A nanobody against an actinomycete sensor histidine kinase

The target is a sensor histidine kinase from Actinomycetes, possibly just one domain of it. The site spans a helical face and neighbouring strands, which the starting nanobody meets through CDR2, CDR3 and parts of its framework.

Target sequence: MAEAGVYVRLEVSGPAGATPPPAVELTGYRIIQESLTNVLRHGGARQATVHVRWEPDGVLITVTNPLTAPPTGEGGSGIPGMRDRVLALGGEFAAGPVSCAAFEVRAHLPIKGPS

Starting nanobody: QVQLQESGGGLVQAGGSLRLSCAASGTTYSGGTQGWYRQAPGKQREWVAGILPFGLKLYADFVKGRFTISRDNAKNTVFLQMNSLKPEDTAVYYCNRGRILVMIIPGPWGKGTQVTVSS

Here is the predicted structure of the unmutated complex.
């Protein structure tokens, strides 16, 4: 019957094998989890693309999902918490529509020797 | 430390069903992210489905509603119910525990369980 879940196209690029610091790994995990939970909660197509791109100085995580109806949900989306976690690591965070047909959460997490 | 063993594969005709199991031994449970992967001959291993802490279920796009992942925390076991199987689903299926979700698995991998779908 109806199983709760998100259909995900998963793409990983960049040099394989690097192990991120634990704080980066946990934050990346939470970004993906919260973004996909938002996809599930806010209806529409339950589809998303998750892209993890490894770079020499960090990892870029992008979660993109179709926009099937104008979102009007207020702050209950977890976006402020995701932003706070990314910024606490010195990263960059953005979330919002990237076209009339797609919404994106984008987080760049640095891997250079944090303090 | 934690070892995972896959079982439940077999030979089935197209349209049939199989239920795979991934039993964990060692410690803890509930906790982590667990996923199913598959590798057909001559192809790279690909992710099939995952279940995150707190129960969020994720499926690769090609699953299209045919497979369901679930977890029984009391038995420390994750299942993959596969329905409406197609010959293209023929592969060795592996479970593993993800470190960054289901995307980067450092290994090691088990022997897997063979699923063969005949037409």
């Amino acid at each position: 019957m109806a199983e709760a879940g998100v259909y995900v196209r998963l793409e990983v690029s960049g040099p394989a094998g690097a192990t991120p610091p634990p704080a980066v790994e946990l934050t990346g995990y939470r970004i993906i989890q919260e973004s996909l939970t938002n996809v599930l909660r806010h209806g529409g197509a339950r589809q998303a693309t998750v892209h993890v791109r490894w770079e020499p100085d960090g990892v870029l995580i992008t979660v993109t999902n179709p926009l099937t109806a104008p979102p009007t949900g207020e702050g209950g989306s977890g976006i402020p918490g995701m932003r706070d976690r990314v910024l606490a690591l010195g990263g960059e965070f953005a979330a919002g529509p990237v076209s009339c047909a797609a919404f994106e959460v984008r987080a760049h997490l640095p891997i250079k020797g944090p303090s | 430390q934690v070892q995972l063993q896959e079982s439940g594969g077999g030979l089935v005709q197209a349209g049939g069903s199989l239920r795979l199991s991934c039993a964990a031994s060692g410690t803890t449970y509930s906790g982590g992210t667990q996923g199913w992967y598959r590798q057909a001959p001559g192809k790279q291993r690909e992710w099939v489905a995952g279940i995150l802490p707190f129960g969020l279920k994720l499926y690769a796009d090609f699953v299209k509603g045919r497979f369901t992942i679930s977890r029984d925390n009391a038995k420390n076991t994750v299942f993959l119910q596969m329905n409406s199987l197609k010959p293209e689903d023929t592969a060795v299926y592996y479970c593993n525990r993800g470190r960054i979700l289901v995307m980067i698995i450092p290994g090691p991998w088990g022997k897997g369980t063979q699923v063969t779908v005949s037409s």

Residues are numbered sequentially along each chain, without an antibody numbering scheme. All structures and binding outcomes here are computer predictions, not measurements. Each candidate carries replacements in the binder and is compared with the incumbent, the best design so far.

1. How do P53A, L58M and R99G affect the bound state? In CDR2, Pro53 rests on target Tyr29 and Leu58 on target Val8 and Leu36; in CDR3, Arg99 forms a salt bridge with target Glu25. The predicted complex is destabilised. Met58 keeps both partners and Ala53 makes a backbone hydrogen bond to Tyr29, but Gly99 has no lasting contact, so the missing salt bridge is a likely cost.

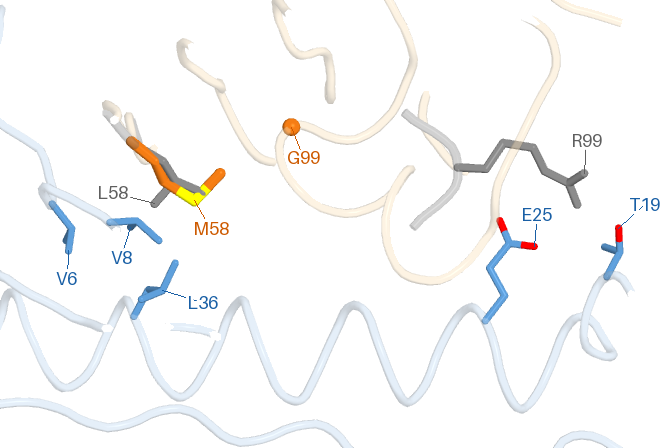
L58M and R99G near target Val8, Glu25 and Leu36, with old side chains gray, new ones orange and target residues blue. In every panel, a dashed line is a polar contact in that particular model; the discussion ignores those that don't recur across predictions.

2. Is it true that P53I, L56M and Y59I weaken predicted binding? These CDR2 positions touch target Tyr29, Leu36 and Tyr7 respectively, and the backbone of Tyr59 hydrogen-bonds to target Val6 and Val8. Yes, predicted binding is far weaker. No reliable pose emerges, so the responsible replacement cannot be identified.

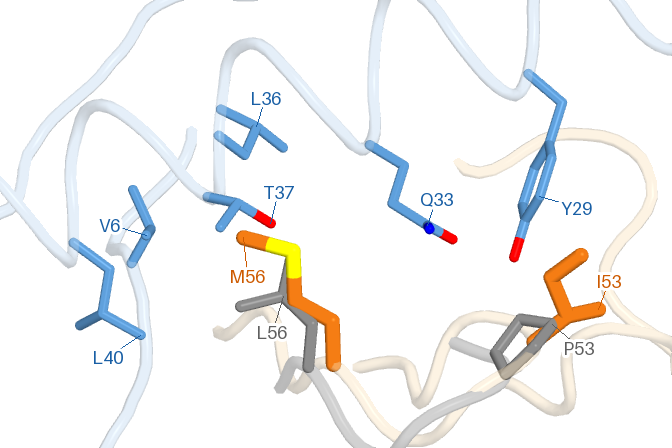
L56M and P53I, overlaid on the earlier pose, near target Tyr29, Gln33 and Leu36.

3. Is a candidate with K57L, L58I and M103I predicted to bind more or less avidly? Lys57 has a salt bridge to target Glu3 and a backbone bond to target Val6. Leu58 spans target Val8 and Leu36, while CDR3's Met103 covers target Leu10 and Val12. Less avidly, by prediction. The backbone bond survives, but the bridge and the contacts with Leu36 and Leu10 go, probably outweighing new packing by binder Phe54 and Arg99.

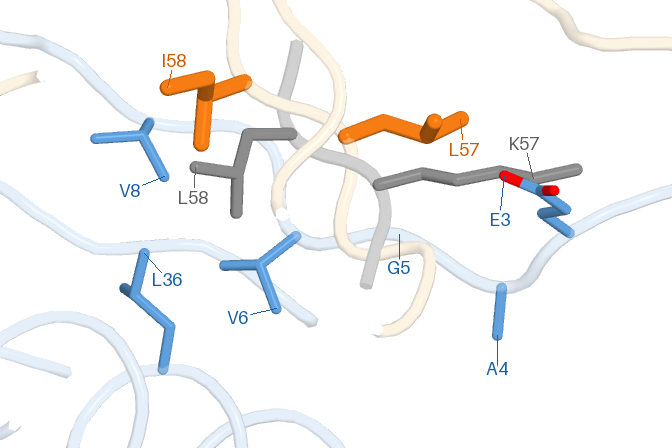
K57L and L58I near target Glu3, Val6, Val8 and Leu36.

4. What do Y59Q, L101V and I104M do to the complex? Tyr59 pairs with the target's strand; in CDR3, Leu101 grazes target Tyr29 and Ile32, and Ile104 has no regular partner. The modelled complex is greatly destabilised. With no dependable pose, there are no new contacts to explain why.

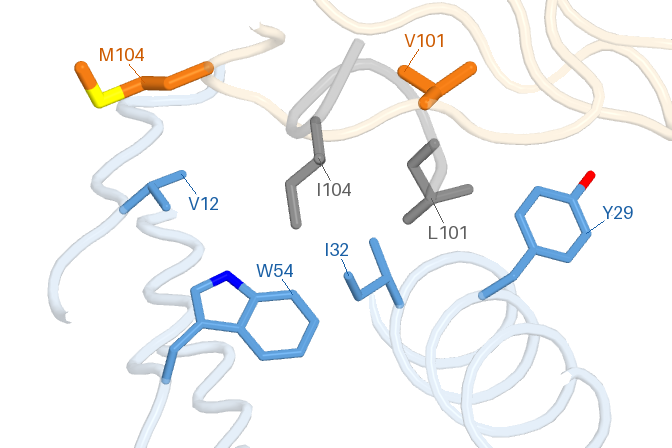
L101V and I104M, overlaid on the earlier pose, near target Val12, Tyr29, Ile32 and Trp54.

5. Would a colleague be right that L52F, P53I and R99S give poorer modelled binding? CDR2's Leu52 and Pro53 lie against Gln33 and Tyr29 on the target's helix, and Arg99 pairs with target Glu25. Yes, the prediction is much poorer, and the binder's placement is uncertain. Losing the positive charge may contribute, as may swapping proline's rigid ring for a branched side chain.

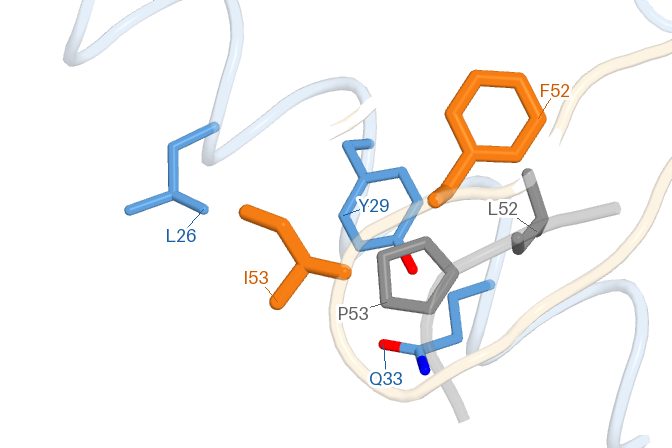
P53I and L52F near target Leu26, Tyr29 and Gln33.

6. Are L52W, L58F and R99H expected to give a looser or tighter grip? Leu52 meets target Gln33, Leu58 target Val8 and Leu36, and Arg99 target Glu25. A far looser one is predicted, without a trustworthy pose. The larger rings may crowd the interface, and histidine, shorter and mostly uncharged, is a poor stand-in for arginine.

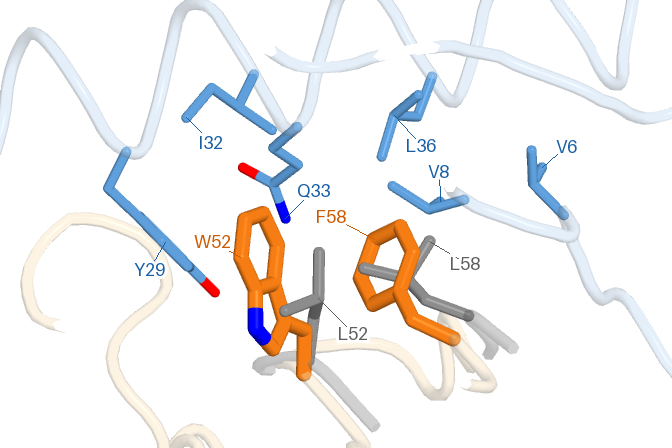
L58F and L52W near target Val8, Tyr29, Gln33 and Leu36.

7. How does the bound state respond to Y59W, L101E and V102L? Tyr59 leans on target Tyr7, Leu101 brushes target Tyr29 and Ile32, and its CDR3 neighbour Val102 is free. It is predicted to be less stable. Yet Trp59 keeps the backbone bonds and adds target Glu3, Ala4 and Gly5, while Leu102 reaches target Leu10. Glu101 finds no partner, and its charge may suit this greasy surface badly.

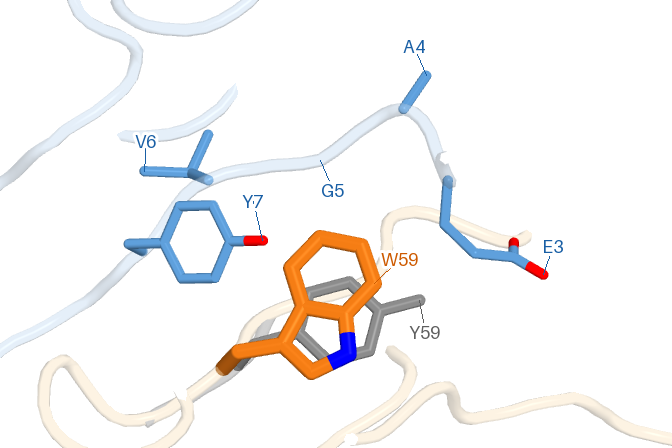
Y59W near target Glu3, Ala4, Gly5 and Tyr7.

8. Is predicted binding poorer with F54W, L58V and Y59R? In CDR2, Phe54 skims target Gln33, Leu58 contacts target Val8 and Leu36, and Tyr59 lies along the target's strand. Yes, it is computed to be far poorer, and no convincing pose is found. Valine may be too short to span both of leucine's partners, though the other replacements could matter as much.

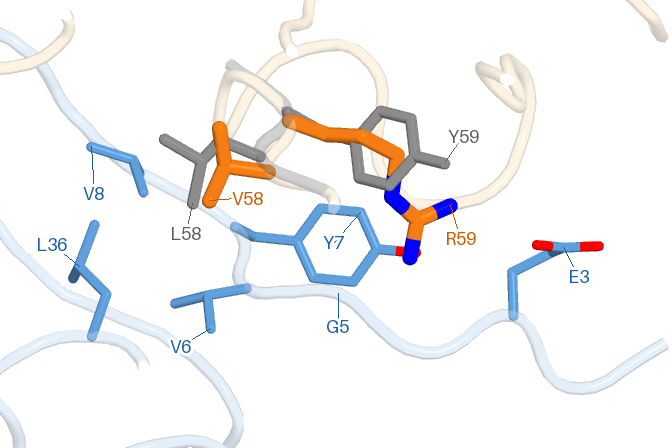
Y59R and L58V, overlaid on the earlier pose, near target Tyr7, Val8 and Leu36.

9. Do G31Y, F54A and G98Y lower or raise computed avidity? Gly31 in CDR1 and Gly98 in CDR3 make no sustained contact, and Phe54 only skims target Gln33. They raise predicted avidity, and this candidate becomes the incumbent. Tyr31 remains free, Ala54 grazes Gln33 and Tyr98 grazes target Leu10, which explains little. However, binder Ile100 and Leu101 now pack against the target's hydrophobic residues, suggesting that replacing flexible glycines may help reshape CDR3. Lys57 no longer bridges to target Glu3.

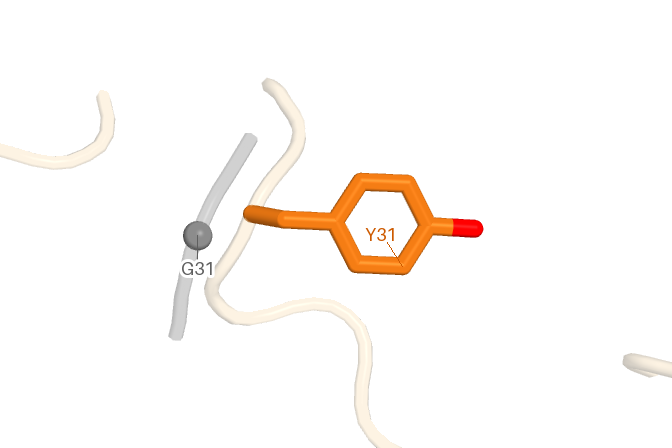
G31Y, with no target residue close enough to draw.

10. What is the impact of L52F, K57I and M103P? Leu52 now touches target Tyr29 and Gln33, Lys57 bonds through its backbone to target Val6, and Met103 touches target Val12. Predicted stability is essentially unaltered, so the incumbent stays. Phe52 keeps its partners, Ile57 adds target Glu3 and Gly5, and Pro103 adds target Gly14, Ala18 and Trp54. The broader contact brings no evident net benefit.

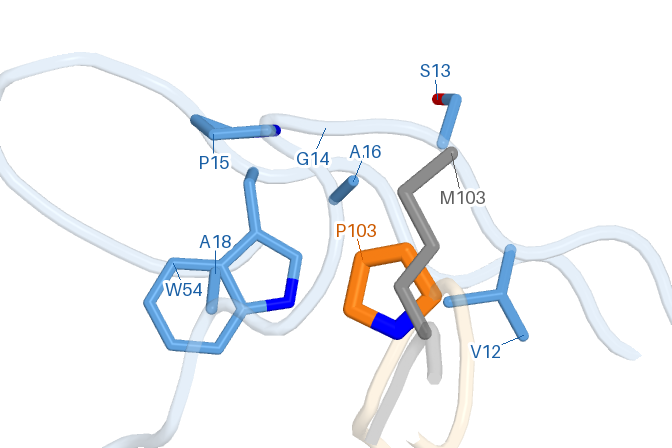
M103P near target Val12, Gly14, Ala18 and Trp54.

11. Are Y29F, K57T and P106S expected to impair binding? The binder's Tyr29 in CDR1 and Pro106 in CDR3 have no consistent partners, while Lys57 has its backbone bond to target Val6. Yes, modelled binding is weaker. Thr57 keeps that bond and adds others to the backbone of target Ala4 and Gly5, and Phe29 and Ser106 stay unengaged. The contacts do not account for the decline.

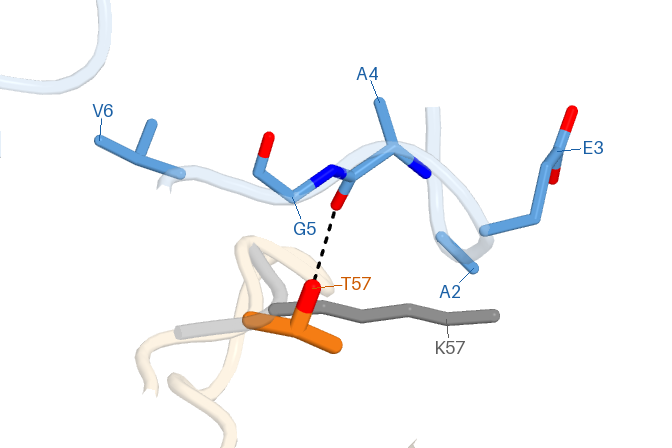
K57T near target Ala4, Gly5 and Val6.

12. Is modelled binding less or more avid with L56T, I100W and L101Q? Leu56 packs against target Leu36 and Leu40, and Ile100 against target Tyr29 and Ile32. Leu101 nestles among target Gly28, Val52 and Ile61, with a backbone bond to target Trp54. Much less avid, the prediction says, and the pose is unresolved. Polar side chains on two hydrophobic patches are a plausible cause, as is tryptophan's bulk.

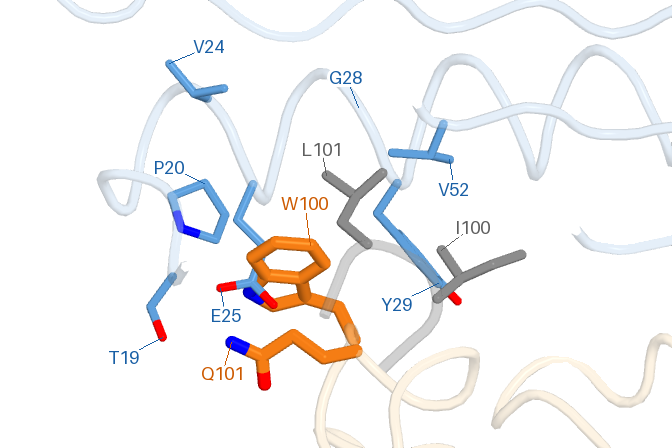
I100W and L101Q, overlaid on the earlier pose, near target Gly28, Tyr29 and Val52.

13. How would you characterise the effect of R99F, L101F and M103W? These CDR3 positions supply the bridge to target Glu25, the packing around target Gly28 and a contact with target Val12. The computed complex is destabilised. None of the rings holds a contact, although binder Ile104 picks up target Trp54. The loop seems unable to seat so much bulk, and it also loses its charge pair.

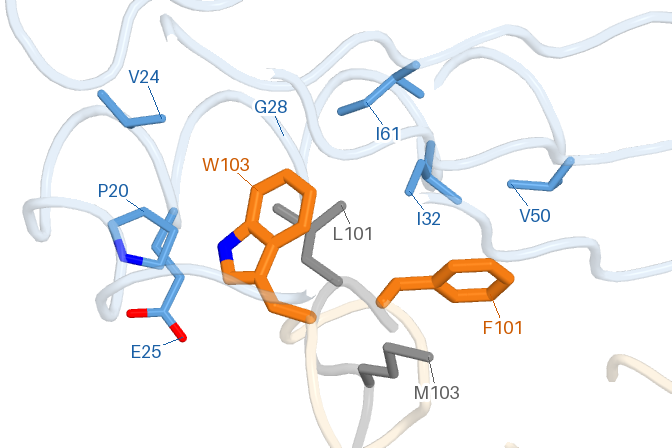
L101F and M103W near target Val24, Gly28, Ile32 and Ile61.

14. Is it true that a candidate with L52F, Y98F and M103P is predicted to bind more poorly than the incumbent? Leu52 contacts target Tyr29 and Gln33, Tyr98 lightly touches target Leu10, and Met103 sits on target Val12. No, predicted binding is stronger, and all three replacements are carried forward. Phe52 and Phe98 keep the same partners, while Pro103 covers both Leu10 and Val12. Candidate 10 shares L52F and M103P, so the advantage appears to come from keeping Lys57, dropping the hydroxyl at 98, or both.

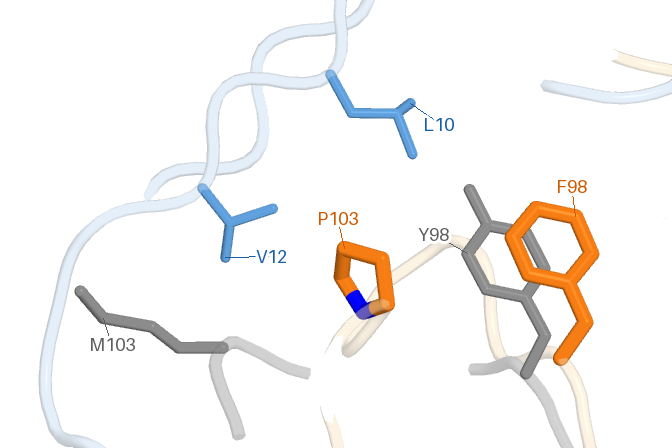
M103P and Y98F, with the designs superimposed, near target Leu10 and Val12.

15. Do L56F, Y59Q and R99N loosen or tighten computed binding? Leu56 rests on target Leu36 and Leu40, Tyr59 bonds to target Val6 and Val8, and Arg99 bridges to target Glu25. They loosen it greatly in the prediction. Phe56 adds Val6 and binder Asp61 bonds to Val8, but Gln59 loses its Val6 bond and binder Gly65 its bond to target Tyr7. Asn99 offers Glu25 only an uncharged hydrogen bond. Disturbed strand pairing and the lost charge probably both count.

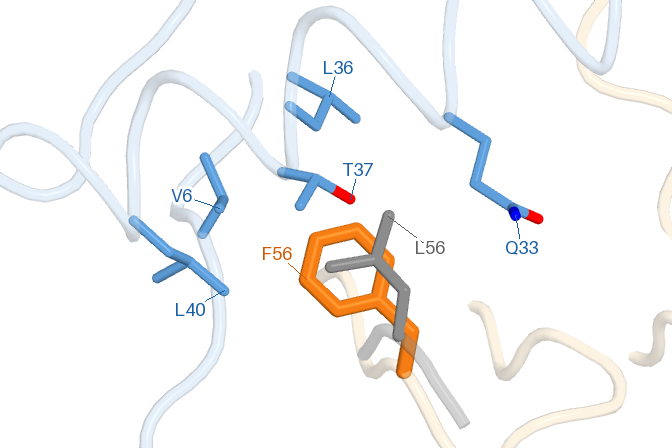
L56F near target Val6, Leu36 and Leu40.

16. What happens to the bound state with K57N, L101R and P103E? Lys57 bonds to target Val6, Leu101 sits among target Gly28, Val52 and Ile61, and Pro103 covers target Leu10 and Val12. Its predicted stability falls. Asn57 keeps the bond, but Glu103 loses contact and Arg101 shifts to target Val12, Trp54 and the backbone of Gly14 and Pro15. New backbone bonds from binder Phe98 and Ile100 to target Tyr29 apparently cannot repay the lost hydrophobic packing.

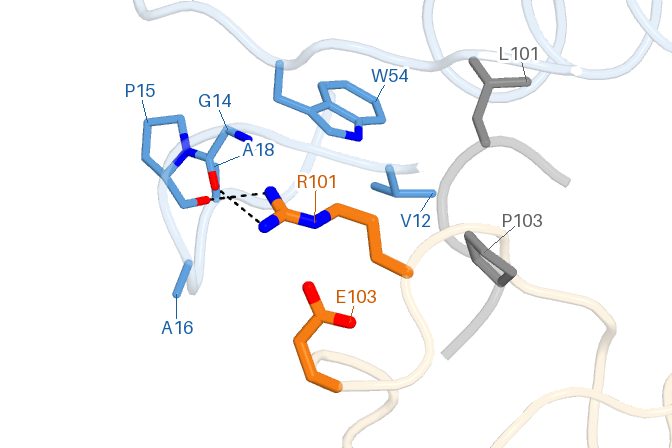
L101R and P103E, with the designs superimposed, near target Val12, Gly14, Pro15 and Trp54.

17. Would a sceptic be right that L56G, Y59W and R99I weaken modelled binding? Leu56 contacts target Leu36 and Leu40, Tyr59 bonds to target Val6 and Val8, and Arg99 pairs with target Glu25. Yes, predicted binding is much weaker. Gly56 loses contact, Trp59 drops the Val6 bond, and Ile99 merely rests on Glu25. Binder Arg97 takes over the bridge and Phe52 reaches Leu36, but framework Trp47 and Gly65 lose their holds on target Val8 and Tyr7. The rearranged interface seems to fit less well.

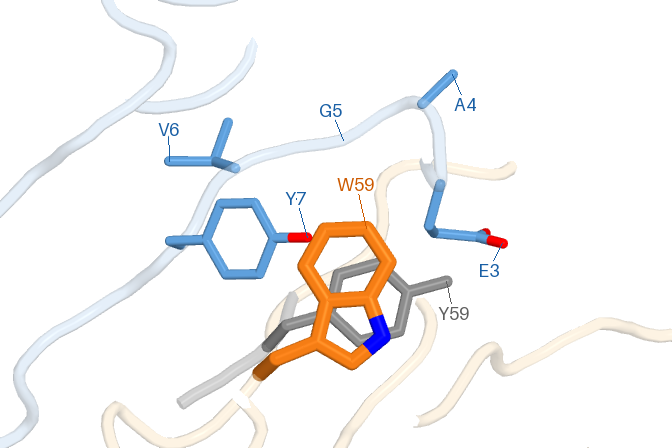
Y59W near target Gly5, Val6 and Tyr7.

18. Is a candidate with G32I, Y59G and P103G predicted to bind less or more avidly? CDR1's Gly32 is unengaged, Tyr59 has its backbone bonds and packs on target Tyr7, and Pro103 covers target Leu10 and Val12. More avidly, by prediction, making it the incumbent. Gly59 keeps both bonds, which need no side chain, while binder Ile32 stays free and Gly103 just grazes Val12. Binder Thr33 now hydrogen-bonds to target Tyr29, and Asp61 engages target Val8 and Arg9. This resettling may outweigh the lost contacts with target Tyr7 and Ile61, though no single replacement can be credited.

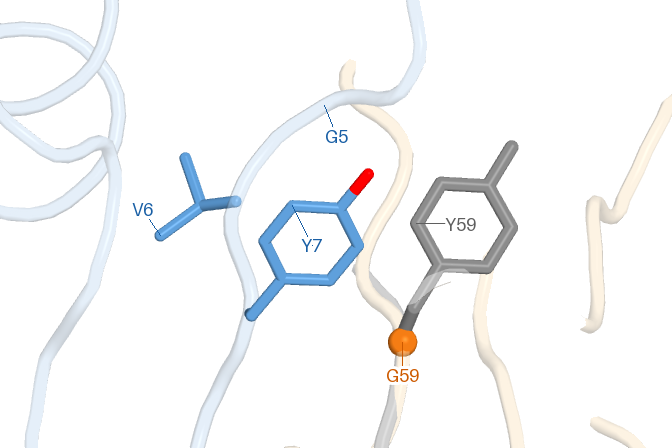
Y59G near target Gly5, Val6 and Tyr7.

19. How do I100V, L101P and V102R change the complex? Ile100 touches target Leu10 and Ile32; Leu101, target Gly28, Tyr29, Ile32 and Trp54; and Val102, target Pro20. The modelled complex is strongly destabilised. Pro101 keeps its partners and adds target Val52 and Ile61, but Val100 loses Leu10, Arg102 only skims its surroundings, and binder Thr33 loses its bond to Tyr29. Poorer packing on either side of position 101 may be responsible.

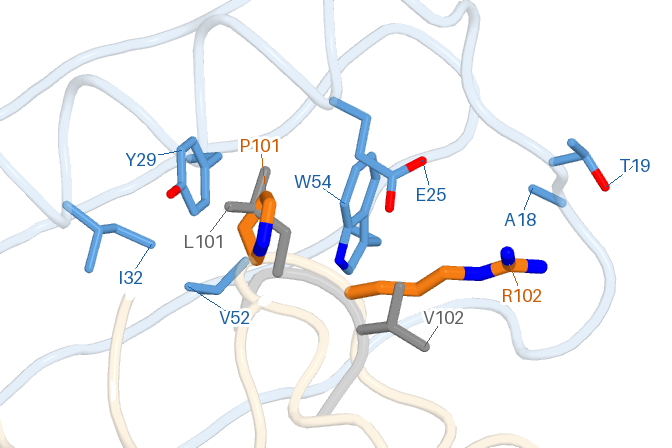
L101P and V102R near target Glu25, Tyr29, Ile32 and Trp54.

The best design overall is candidate 18, which differs from the start by G31Y, G32I, L52F, F54A, Y59G, G98F and M103G. It is predicted to bind far better, with a confidently modelled interface.

Final nanobody: QVQLQESGGGLVQAGGSLRLSCAASGTTYSYITQGWYRQAPGKQREWVAGIFPAGLKLGADFVKGRFTISRDNAKNTVFLQMNSLKPEDTAVYYCNRFRILVGIIPGPWGKGTQVTVSS

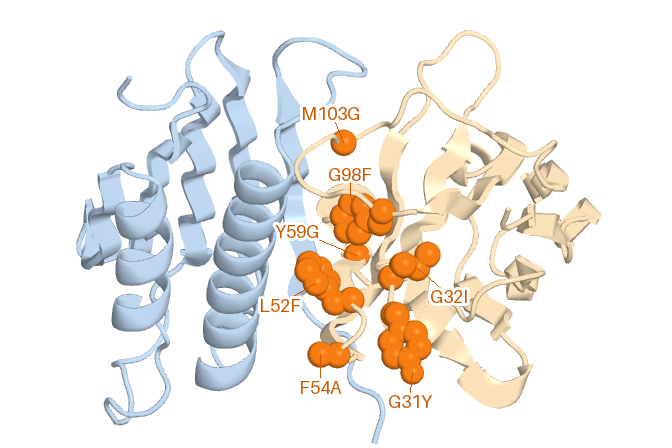
The whole final complex, with the target pale blue, the binder pale orange and side chains that differ from the start as orange spheres.

What does this target want from a binder? Since replacements come in groups, each preference is an inference. Along the target's strand, the predictions favor backbone pairing from binder positions 57, 59 and 61 to target Val6 and Val8, where glycine suffices at 59. Hydrophobic side chains flank that pairing, with Trp47 on target Val8 and Leu10, and Leu58 on target Val8 and Leu36. On the helix, Phe52 covers target Tyr29 and Gln33, and Thr33 supplies a hydrogen bond.

In CDR3, the predictions favor arginine at 99 opposite target Glu25, Phe98 against target Leu10, and medium-sized aliphatic residues at 100 to 102, with Leu101 amid target Gly28, Tyr29, Ile32 and Trp54. Position 103 can be small. They disfavor losing Arg99, putting charged, polar or bulky aromatic side chains at 101, and replacing Pro53, Leu56 or Leu58, as every candidate that does so fares worse. Extra contacts alone are no guarantee of better predicted binding.